# Minibinder variants against an Oligoflexia antitoxin-domain protein

An arginine stood out at this site, forming hydrogen bonds to the backbone near the end of the binder's first helix. It belonged to a helical surface of the target, the antitoxin Xre/MbcA/ParS-like toxin-binding domain-containing protein from Oligoflexia. All structures and outcomes here were computed predictions, with nothing measured at the bench.

Target sequence, possibly one domain of the protein: MSLKNLRKQTNPNSSNEQENKVLGEAFWNLVKLYGFNQMEQAALLGIKYNRQRLKDFSDDQVIPDDVDKKYRVGLLLGIHKNLRILFPHNKEIVYGWMKSSQADFNGKIPIEYIMENLDESLPRLASIRRRLDYIRCAE

Starting minibinder, 64 residues: SNDEYAKKILFALKLVFEGAGPDAPEVKSIAKKNIDKFPDYLESANLTEEEKEVLRIAKAIANE

Along binder helix 1, Tyr5, Lys8 and Ile9 met the target's polar stretch from Ser14 to Glu19, Ala12 and Leu13 covered target Val22, and the backbone of Glu18 and Gly19 engaged target Arg84. Helix 2 faced target Gln18, Glu25 and Asn29. This design was the first lead, and each variant mutated the binder of the current lead.

## Leucine 15 to proline, isoleucine 30 to leucine, lysine 37 to leucine

Predicted affinity decreased sharply. Binder Leu15 had only grazed target Leu23, Gly74 and Leu77, while Ile30 lay against target Glu25 and Lys37 skimmed target Gln18. The variant could not be placed reliably. Proline may have disrupted helix 1, though its effect was not isolated.

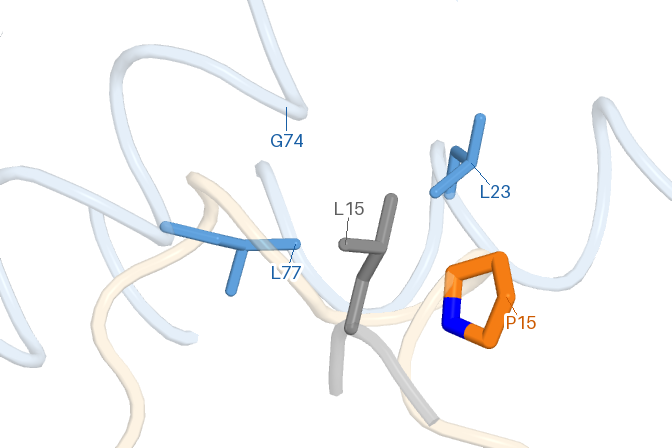
Leucine 15 to proline, overlaid on the earlier pose near target Leu23, Gly74 and Leu77, with the old side chain gray, the new one orange and target residues blue. Each close-up shows one of several predicted models, with close polar atoms joined by dashes; a bond that most other predictions lack is treated as absent in the text.

## Asparagine 2 to aspartate, asparagine 34 to phenylalanine, tyrosine 41 to glutamate

The modelled interface deteriorated, leaving the binding position uncertain. Of these binder residues, only Asn34 on helix 2 had made a steady contact, a hydrogen bond to target Gln18. A phenylalanine side chain cannot form that bond, which may have contributed.

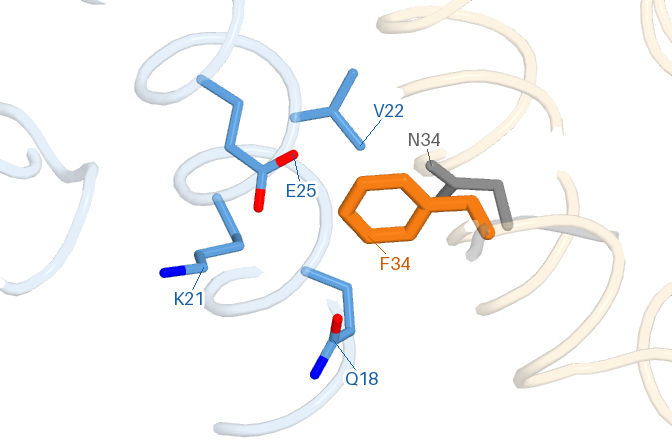
Asparagine 34 to phenylalanine, with target Gln18, Lys21, Val22 and Glu25.

## Isoleucine 30 to leucine

Alone, this mutation was expected to hurt. Binder Ile30 had rested against target Glu25, and with leucine no dependable arrangement emerged. The two side chains match in size, suggesting that the position of the branch mattered.

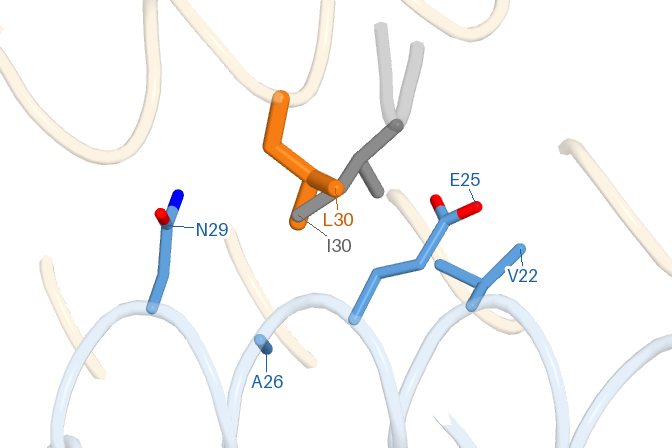
Isoleucine 30 to leucine, with target Val22, Glu25, Ala26 and Asn29.

## Tyrosine 5 to leucine

Predicted affinity increased, and this variant became the current lead. On helix 1, leucine kept tyrosine's contacts with target Ser15 and Gln18 but gave up Ser14. Binder Asn34 also lost its hydrogen bond to target Gln18. These losses did not explain the gain, although leucine's preference for helices might have helped.

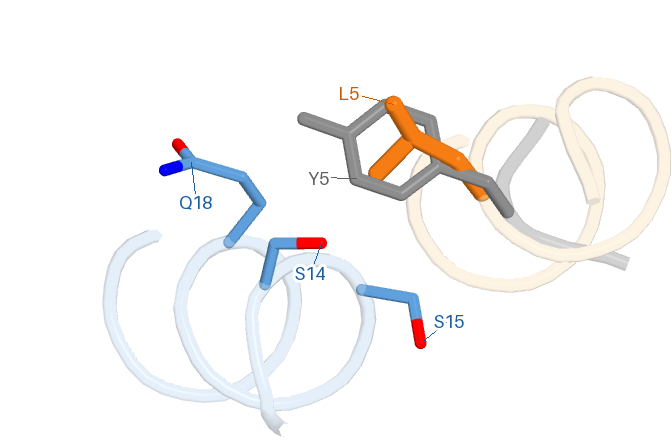
Tyrosine 5 to leucine, beside target Ser14, Ser15 and Gln18.

## Alanine 20 to phenylalanine, phenylalanine 38 to tryptophan

The modelled interface improved greatly, and both mutations were carried forward. At the end of helix 1, binder Ala20 had scarcely reached target His80 and Arg84. Phe20 settled among target Ala26, Asn29, Leu30, Leu33, Leu77 and His80, with a backbone hydrogen bond to Arg84. In the binder's loop, Trp38 lost the contact Phe38 had made with target Gln18. Filling a largely hydrophobic pocket with a ring was the likelier source of the gain, though this pair alone could not establish it.

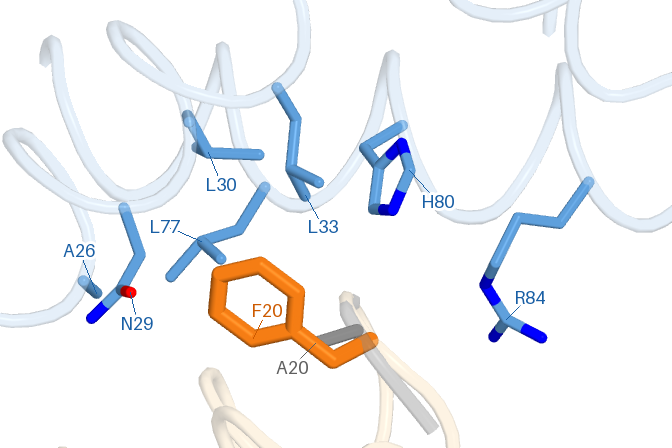
Alanine 20 to phenylalanine, among target Ala26, Leu30, Leu33, Leu77 and His80.

## Leucine 5 to tyrosine, lysine 8 to aspartate, phenylalanine 20 to asparagine, glutamate 43 to arginine

This set was predicted to be severely damaging, and it gave no trustworthy complex. Small, polar Asn20 probably suited the target's leucine-lined pocket poorly. Binder Lys8 had hydrogen-bonded to target Asn16 and lain beside Glu19, which aspartate could repel. Binder position 5 reverted to the less favored tyrosine, while Glu43 on helix 3 had held no lasting contact.

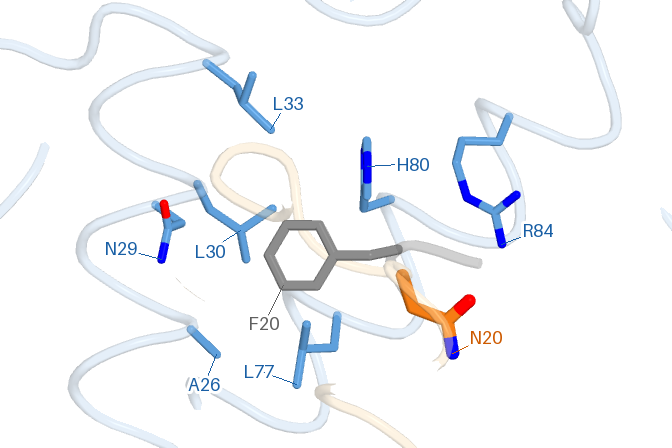
Phenylalanine 20 to asparagine, overlaid on the earlier pose among target Leu30, Leu33, Leu77 and His80.

## Glutamate 4 to aspartate, glutamate 26 to arginine, asparagine 34 to valine

Predicted affinity decreased. Binder Arg26 retained contact with target Asn29 and Leu33, Val34 reached target Gln18, and the shorter Asp4 lost a faint touch on target Ser15. Helix 2 gained some further packing, but binder Leu5 left target Gln18 and Lys8 lost its bond to target Asn16. The losses on helix 1 may have outweighed the gains.

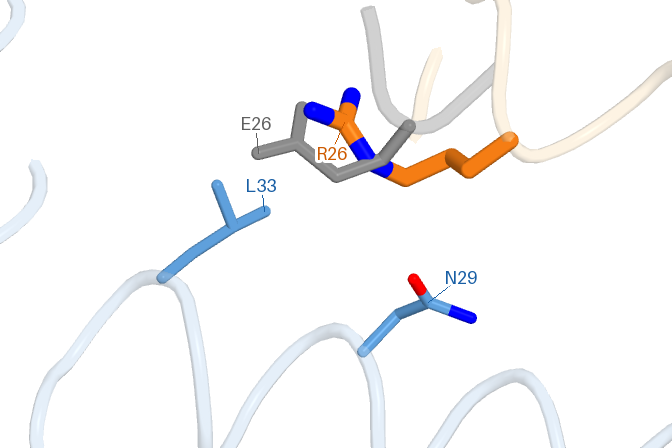
Glutamate 26 to arginine, beside target Asn29 and Leu33.

## Asparagine 34 to tyrosine

The mutation was predicted to be tolerated, with no clear change, and was not kept. Tyrosine lay against target Val22, which asparagine had hardly reached. Binder Lys33 gained packing with target Glu25 while Ile30 lost target Ala26, perhaps an even trade.

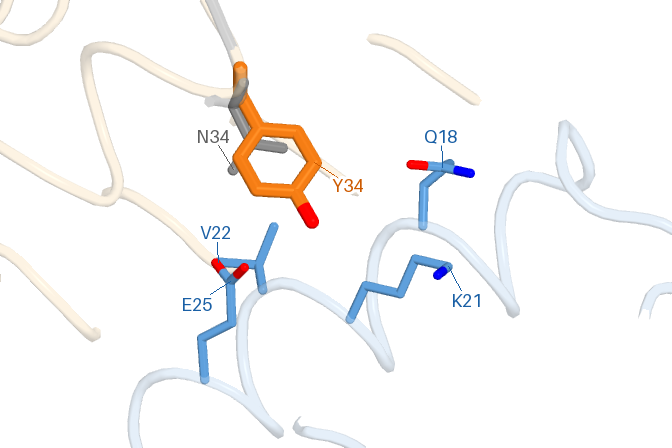
Asparagine 34 to tyrosine, with target Gln18, Lys21, Val22 and Glu25.

## Leucine 5 to histidine, valine 16 to isoleucine, isoleucine 30 to tyrosine, asparagine 34 to valine

The modelled interface deteriorated badly. Binder Tyr30 added hydrogen bonds to target Asn29 and the backbone of Glu25 and Ala26, Ile16 pressed against target Val22 and Ala26, and Val34 stayed marginal. However, binder His5 lost target Gln18, Lys8 its bond to target Asn16, Leu13 target Val22, and Phe20 target Leu33. Extra bulk in the middle may have pried the surrounding contacts apart.

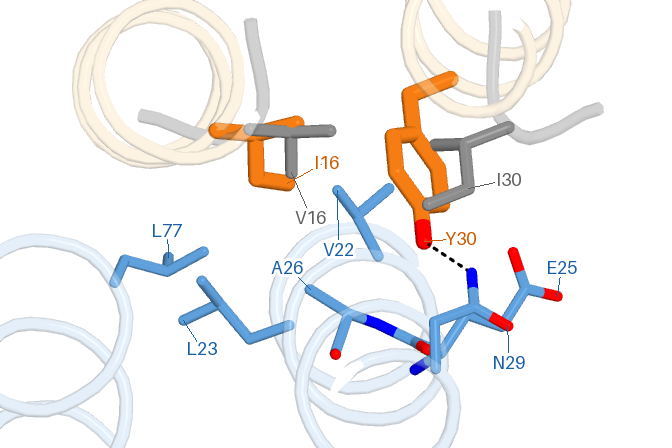
Isoleucine 30 to tyrosine and valine 16 to isoleucine, with target Val22, Glu25, Ala26 and Asn29.

## Leucine 15 to lysine, glycine 19 to valine, phenylalanine 20 to methionine, glycine 21 to glutamate

These mutations were expected to hurt greatly, and the binder's placement became unreliable. Flexible methionine replaced the pocket ring, and lysine put a charge where leucine had skirted target Leu23 and Leu77. Binder Gly19 had bonded to target Arg84 through its backbone, with Gly21 nearby in the loop, so replacing both could have strained the helix end. The causes could not be separated.

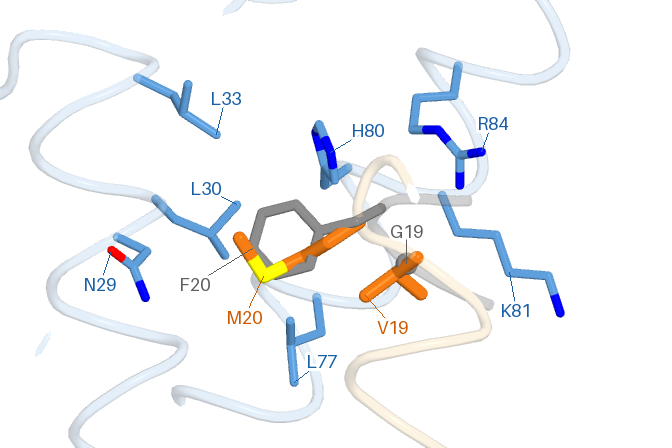
Phenylalanine 20 to methionine and glycine 19 to valine, with target Leu33, Leu77, His80, Lys81 and Arg84.

## Lysine 8 to alanine, phenylalanine 20 to asparagine, valine 27 to threonine, isoleucine 57 to glutamate

Predicted affinity decreased steeply, with no convincing docking. The binder lost both the lysine that reached target Asn16 and the ring that filled the pocket, plausibly the main costs. Binder Val27 on helix 2 and Ile57 on helix 4 had made no steady target contact, but polar replacements might have unsettled the fold.

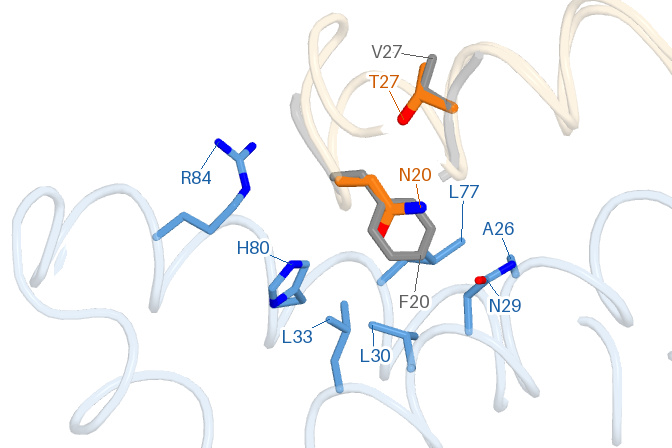
Phenylalanine 20 to asparagine and valine 27 to threonine, overlaid on the earlier pose with target Asn29, Leu30, Leu33 and Leu77.

## Asparagine 34 to tyrosine, tryptophan 38 to phenylalanine, tyrosine 41 to glutamate

The combination was predicted to be advantageous and became the current lead. Binder Tyr34 lay across target Lys21 and Val22 and hydrogen-bonded to Glu25. The restored Phe38 met target Asn13 and Gln18, while binder Glu41 remained off the interface. Binder Glu4 also gained a hydrogen bond to target Ser15. Since Tyr34 alone had been neutral, at least one accompanying mutation appeared to matter, perhaps because the smaller loop ring let tyrosine settle differently.

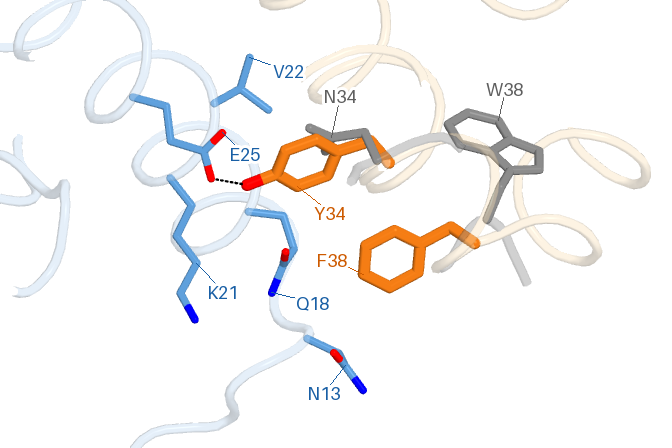
Asparagine 34 to tyrosine and tryptophan 38 to phenylalanine, with target Asn13, Gln18, Lys21, Val22 and Glu25.

## Phenylalanine 20 to threonine

A large decrease in predicted affinity followed. Threonine only brushed target Leu77, His80 and Arg84, giving up the pocket packing and the backbone hydrogen bond. Farther away, binder Tyr34 lost its bond to target Glu25. This single mutation isolated the importance of Phe20, probably as an anchor that a short, polar side chain could not replace.

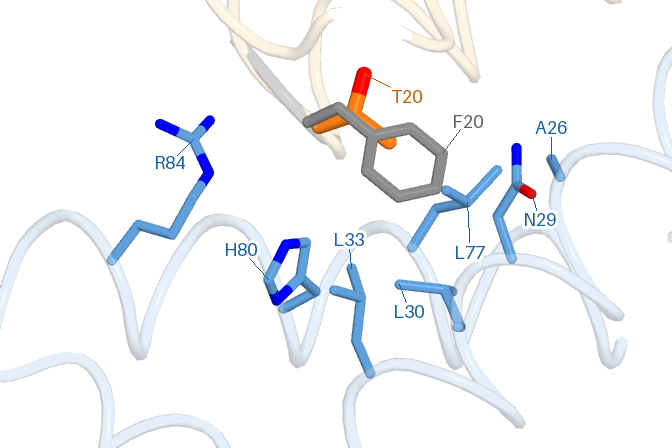
Phenylalanine 20 to threonine, among target Leu30, Leu33, Leu77, His80 and Arg84.

## Glycine 19 to histidine

The modelled interface deteriorated. Histidine kept the backbone bond to target Arg84 and added packing against target Leu77 and Lys81. Other contacts appeared too, although binder Ala12 lost target Leu23. The contacts gave no clear explanation, but a side chain here may have shifted helix 1.

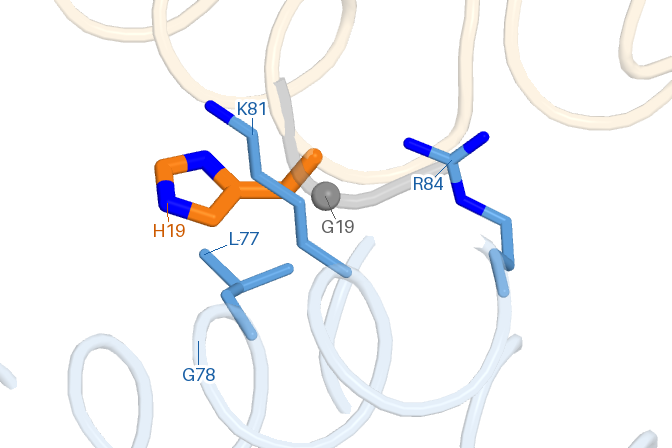
Glycine 19 to histidine, beside target Leu77, Gly78, Lys81 and Arg84.

## Lysine 8 to tyrosine, glutamate 18 to proline

The pair was predicted to be highly damaging. Binder Tyr8 stayed against target Ser15 and Glu19 but lacked the bond to Asn16, and binder Glu4 let go of target Ser15. Pro18 kept the backbone bond to target Arg84 and reached target Lys81. Despite added packing elsewhere, lost polar contacts or a proline-strained helix could have accounted for the result.

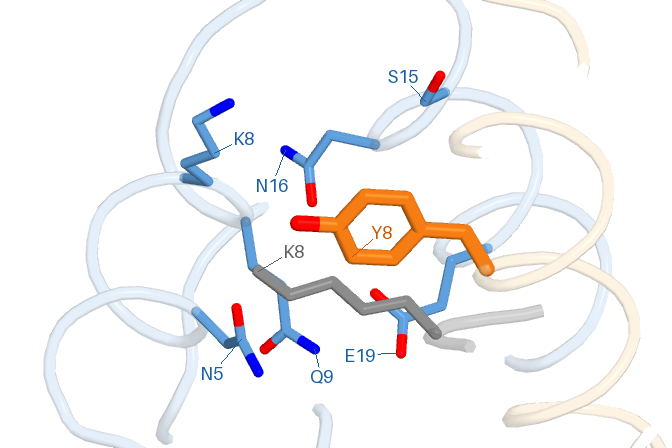
Lysine 8 to tyrosine, with target Ser15, Asn16 and Glu19.

## Glutamate 4 to glycine, leucine 5 to isoleucine, glutamate 18 to lysine, glycine 21 to serine

Together these were expected to hurt. Binder Gly4 lost the hydrogen bond to target Ser15, and Ile5 no longer reached target Gln18. Binder Lys18 lost the backbone bond to target Arg84, possibly through charge repulsion. Ser21 met that arginine and binder Lys8 gained a salt bridge with target Glu19, but Phe20 slipped from target Asn29 and Leu33. Both ends of helix 1 seemed less well seated.

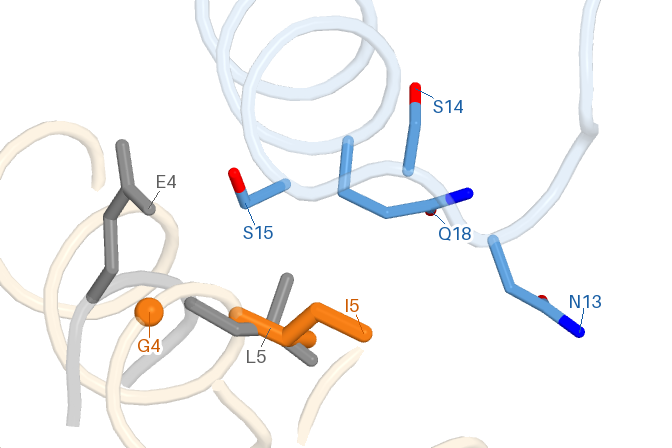
Leucine 5 to isoleucine and glutamate 4 to glycine, with target Asn13, Ser14, Ser15 and Gln18.

## Valine 27 to alanine, alanine 31 to glycine, isoleucine 35 to tyrosine, glutamate 49 to aspartate

Predicted affinity increased, and all four mutations entered the current lead. None of these positions, three on helix 2 and one on helix 4, steadily touched the target before or after. New packing appeared between binder Lys8, Glu26 and Tyr34 and target Asn16, Leu33 and Glu25, respectively. An adjustment between the binder's helices was a possible cause, with no single mutation identifiable as responsible.

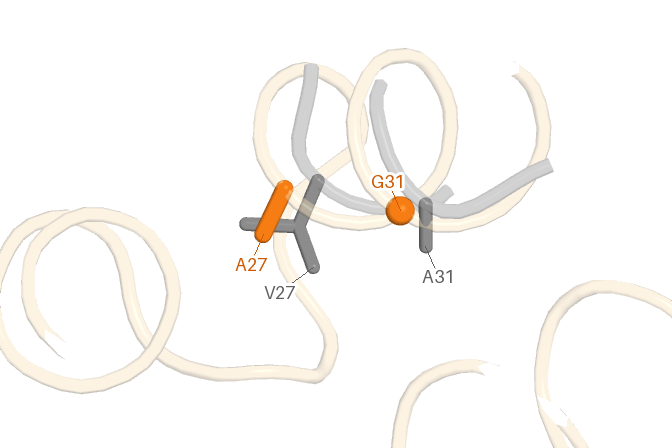
Valine 27 to alanine and alanine 31 to glycine, with no target residue near enough to draw.

## Glutamate 26 to arginine, tyrosine 34 to phenylalanine, lysine 37 to phenylalanine

The modelled interface deteriorated, so the current lead stood. Binder Arg26 hydrogen-bonded to target Asn29 but brought positive charge near target Lys32. Phe34 kept target Lys21 and Val22 but, lacking a hydroxyl, lost the bond to Glu25. Phe37 met target Arg7, removing a like-charge approach to target Lys21 along with a hydrogen bond to Gln18. The lost bonds and new repulsion may have shared the cost.

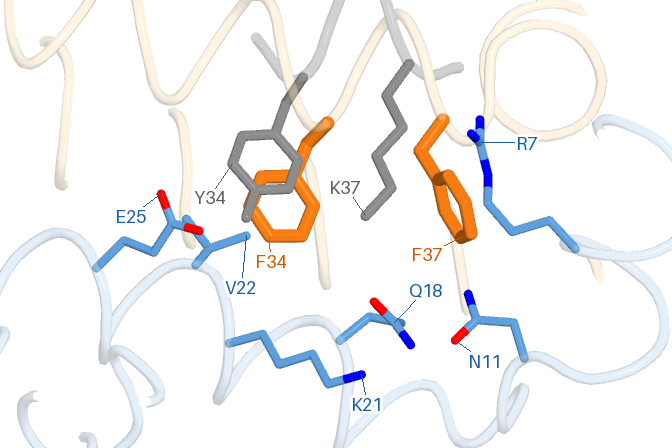
Tyrosine 34 to phenylalanine and lysine 37 to phenylalanine, with target Arg7, Gln18, Lys21, Val22 and Glu25.

## The resulting design and the target's preferences

The best design overall was the variant that introduced Ala27, Gly31, Tyr35 and Asp49, inheriting Leu5, Phe20, Tyr34 and Glu41. Its interface was modelled confidently, and its predicted affinity was far above that of the start.

Final sequence: SNDELAKKILFALKLVFEGFGPDAPEAKSIGKKYYDKFPDELESANLTDEEKEVLRIAKAIANE

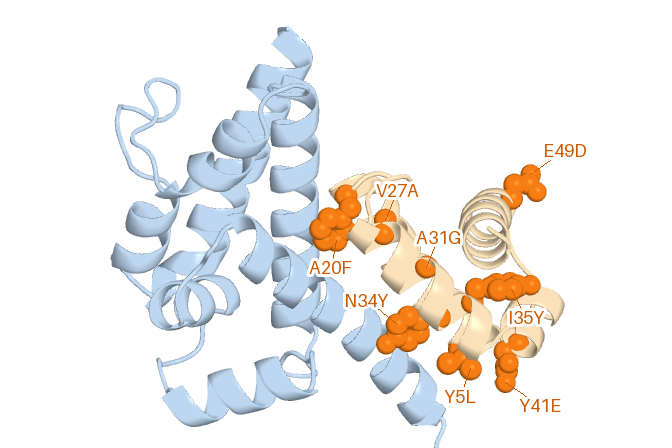
The final complex, with the target pale blue, the binder pale orange and side chains that differ from the start as orange spheres.

Most clearly, the predictions favored phenylalanine at binder position 20, filling the pocket around target Leu30, Leu33 and Leu77. Beside it, they favored glycine at 19 and backbone hydrogen bonds from positions 18 to 20 to target Arg84. At the other end of helix 1, they preferred leucine at 5 and, on evidence from combined mutations, Glu4 bonding to target Ser15 and a positive Lys8 reaching target Asn16 and Glu19.

In the middle, the favored design covered target Val22 with nonpolar Ala12 and Leu13. It surrounded target Glu25 with branched Ile30, a salt bridge from Lys33 and the hydroxyl of Tyr34, a residue adopted only alongside Phe38 and Glu41. The predictions argued against small polar residues at binder position 20, histidine at 19 and leucine at 30. Less directly, they disfavored proline in helix 1, a bulky ring at 30 and arginine at 26, even when these added contacts.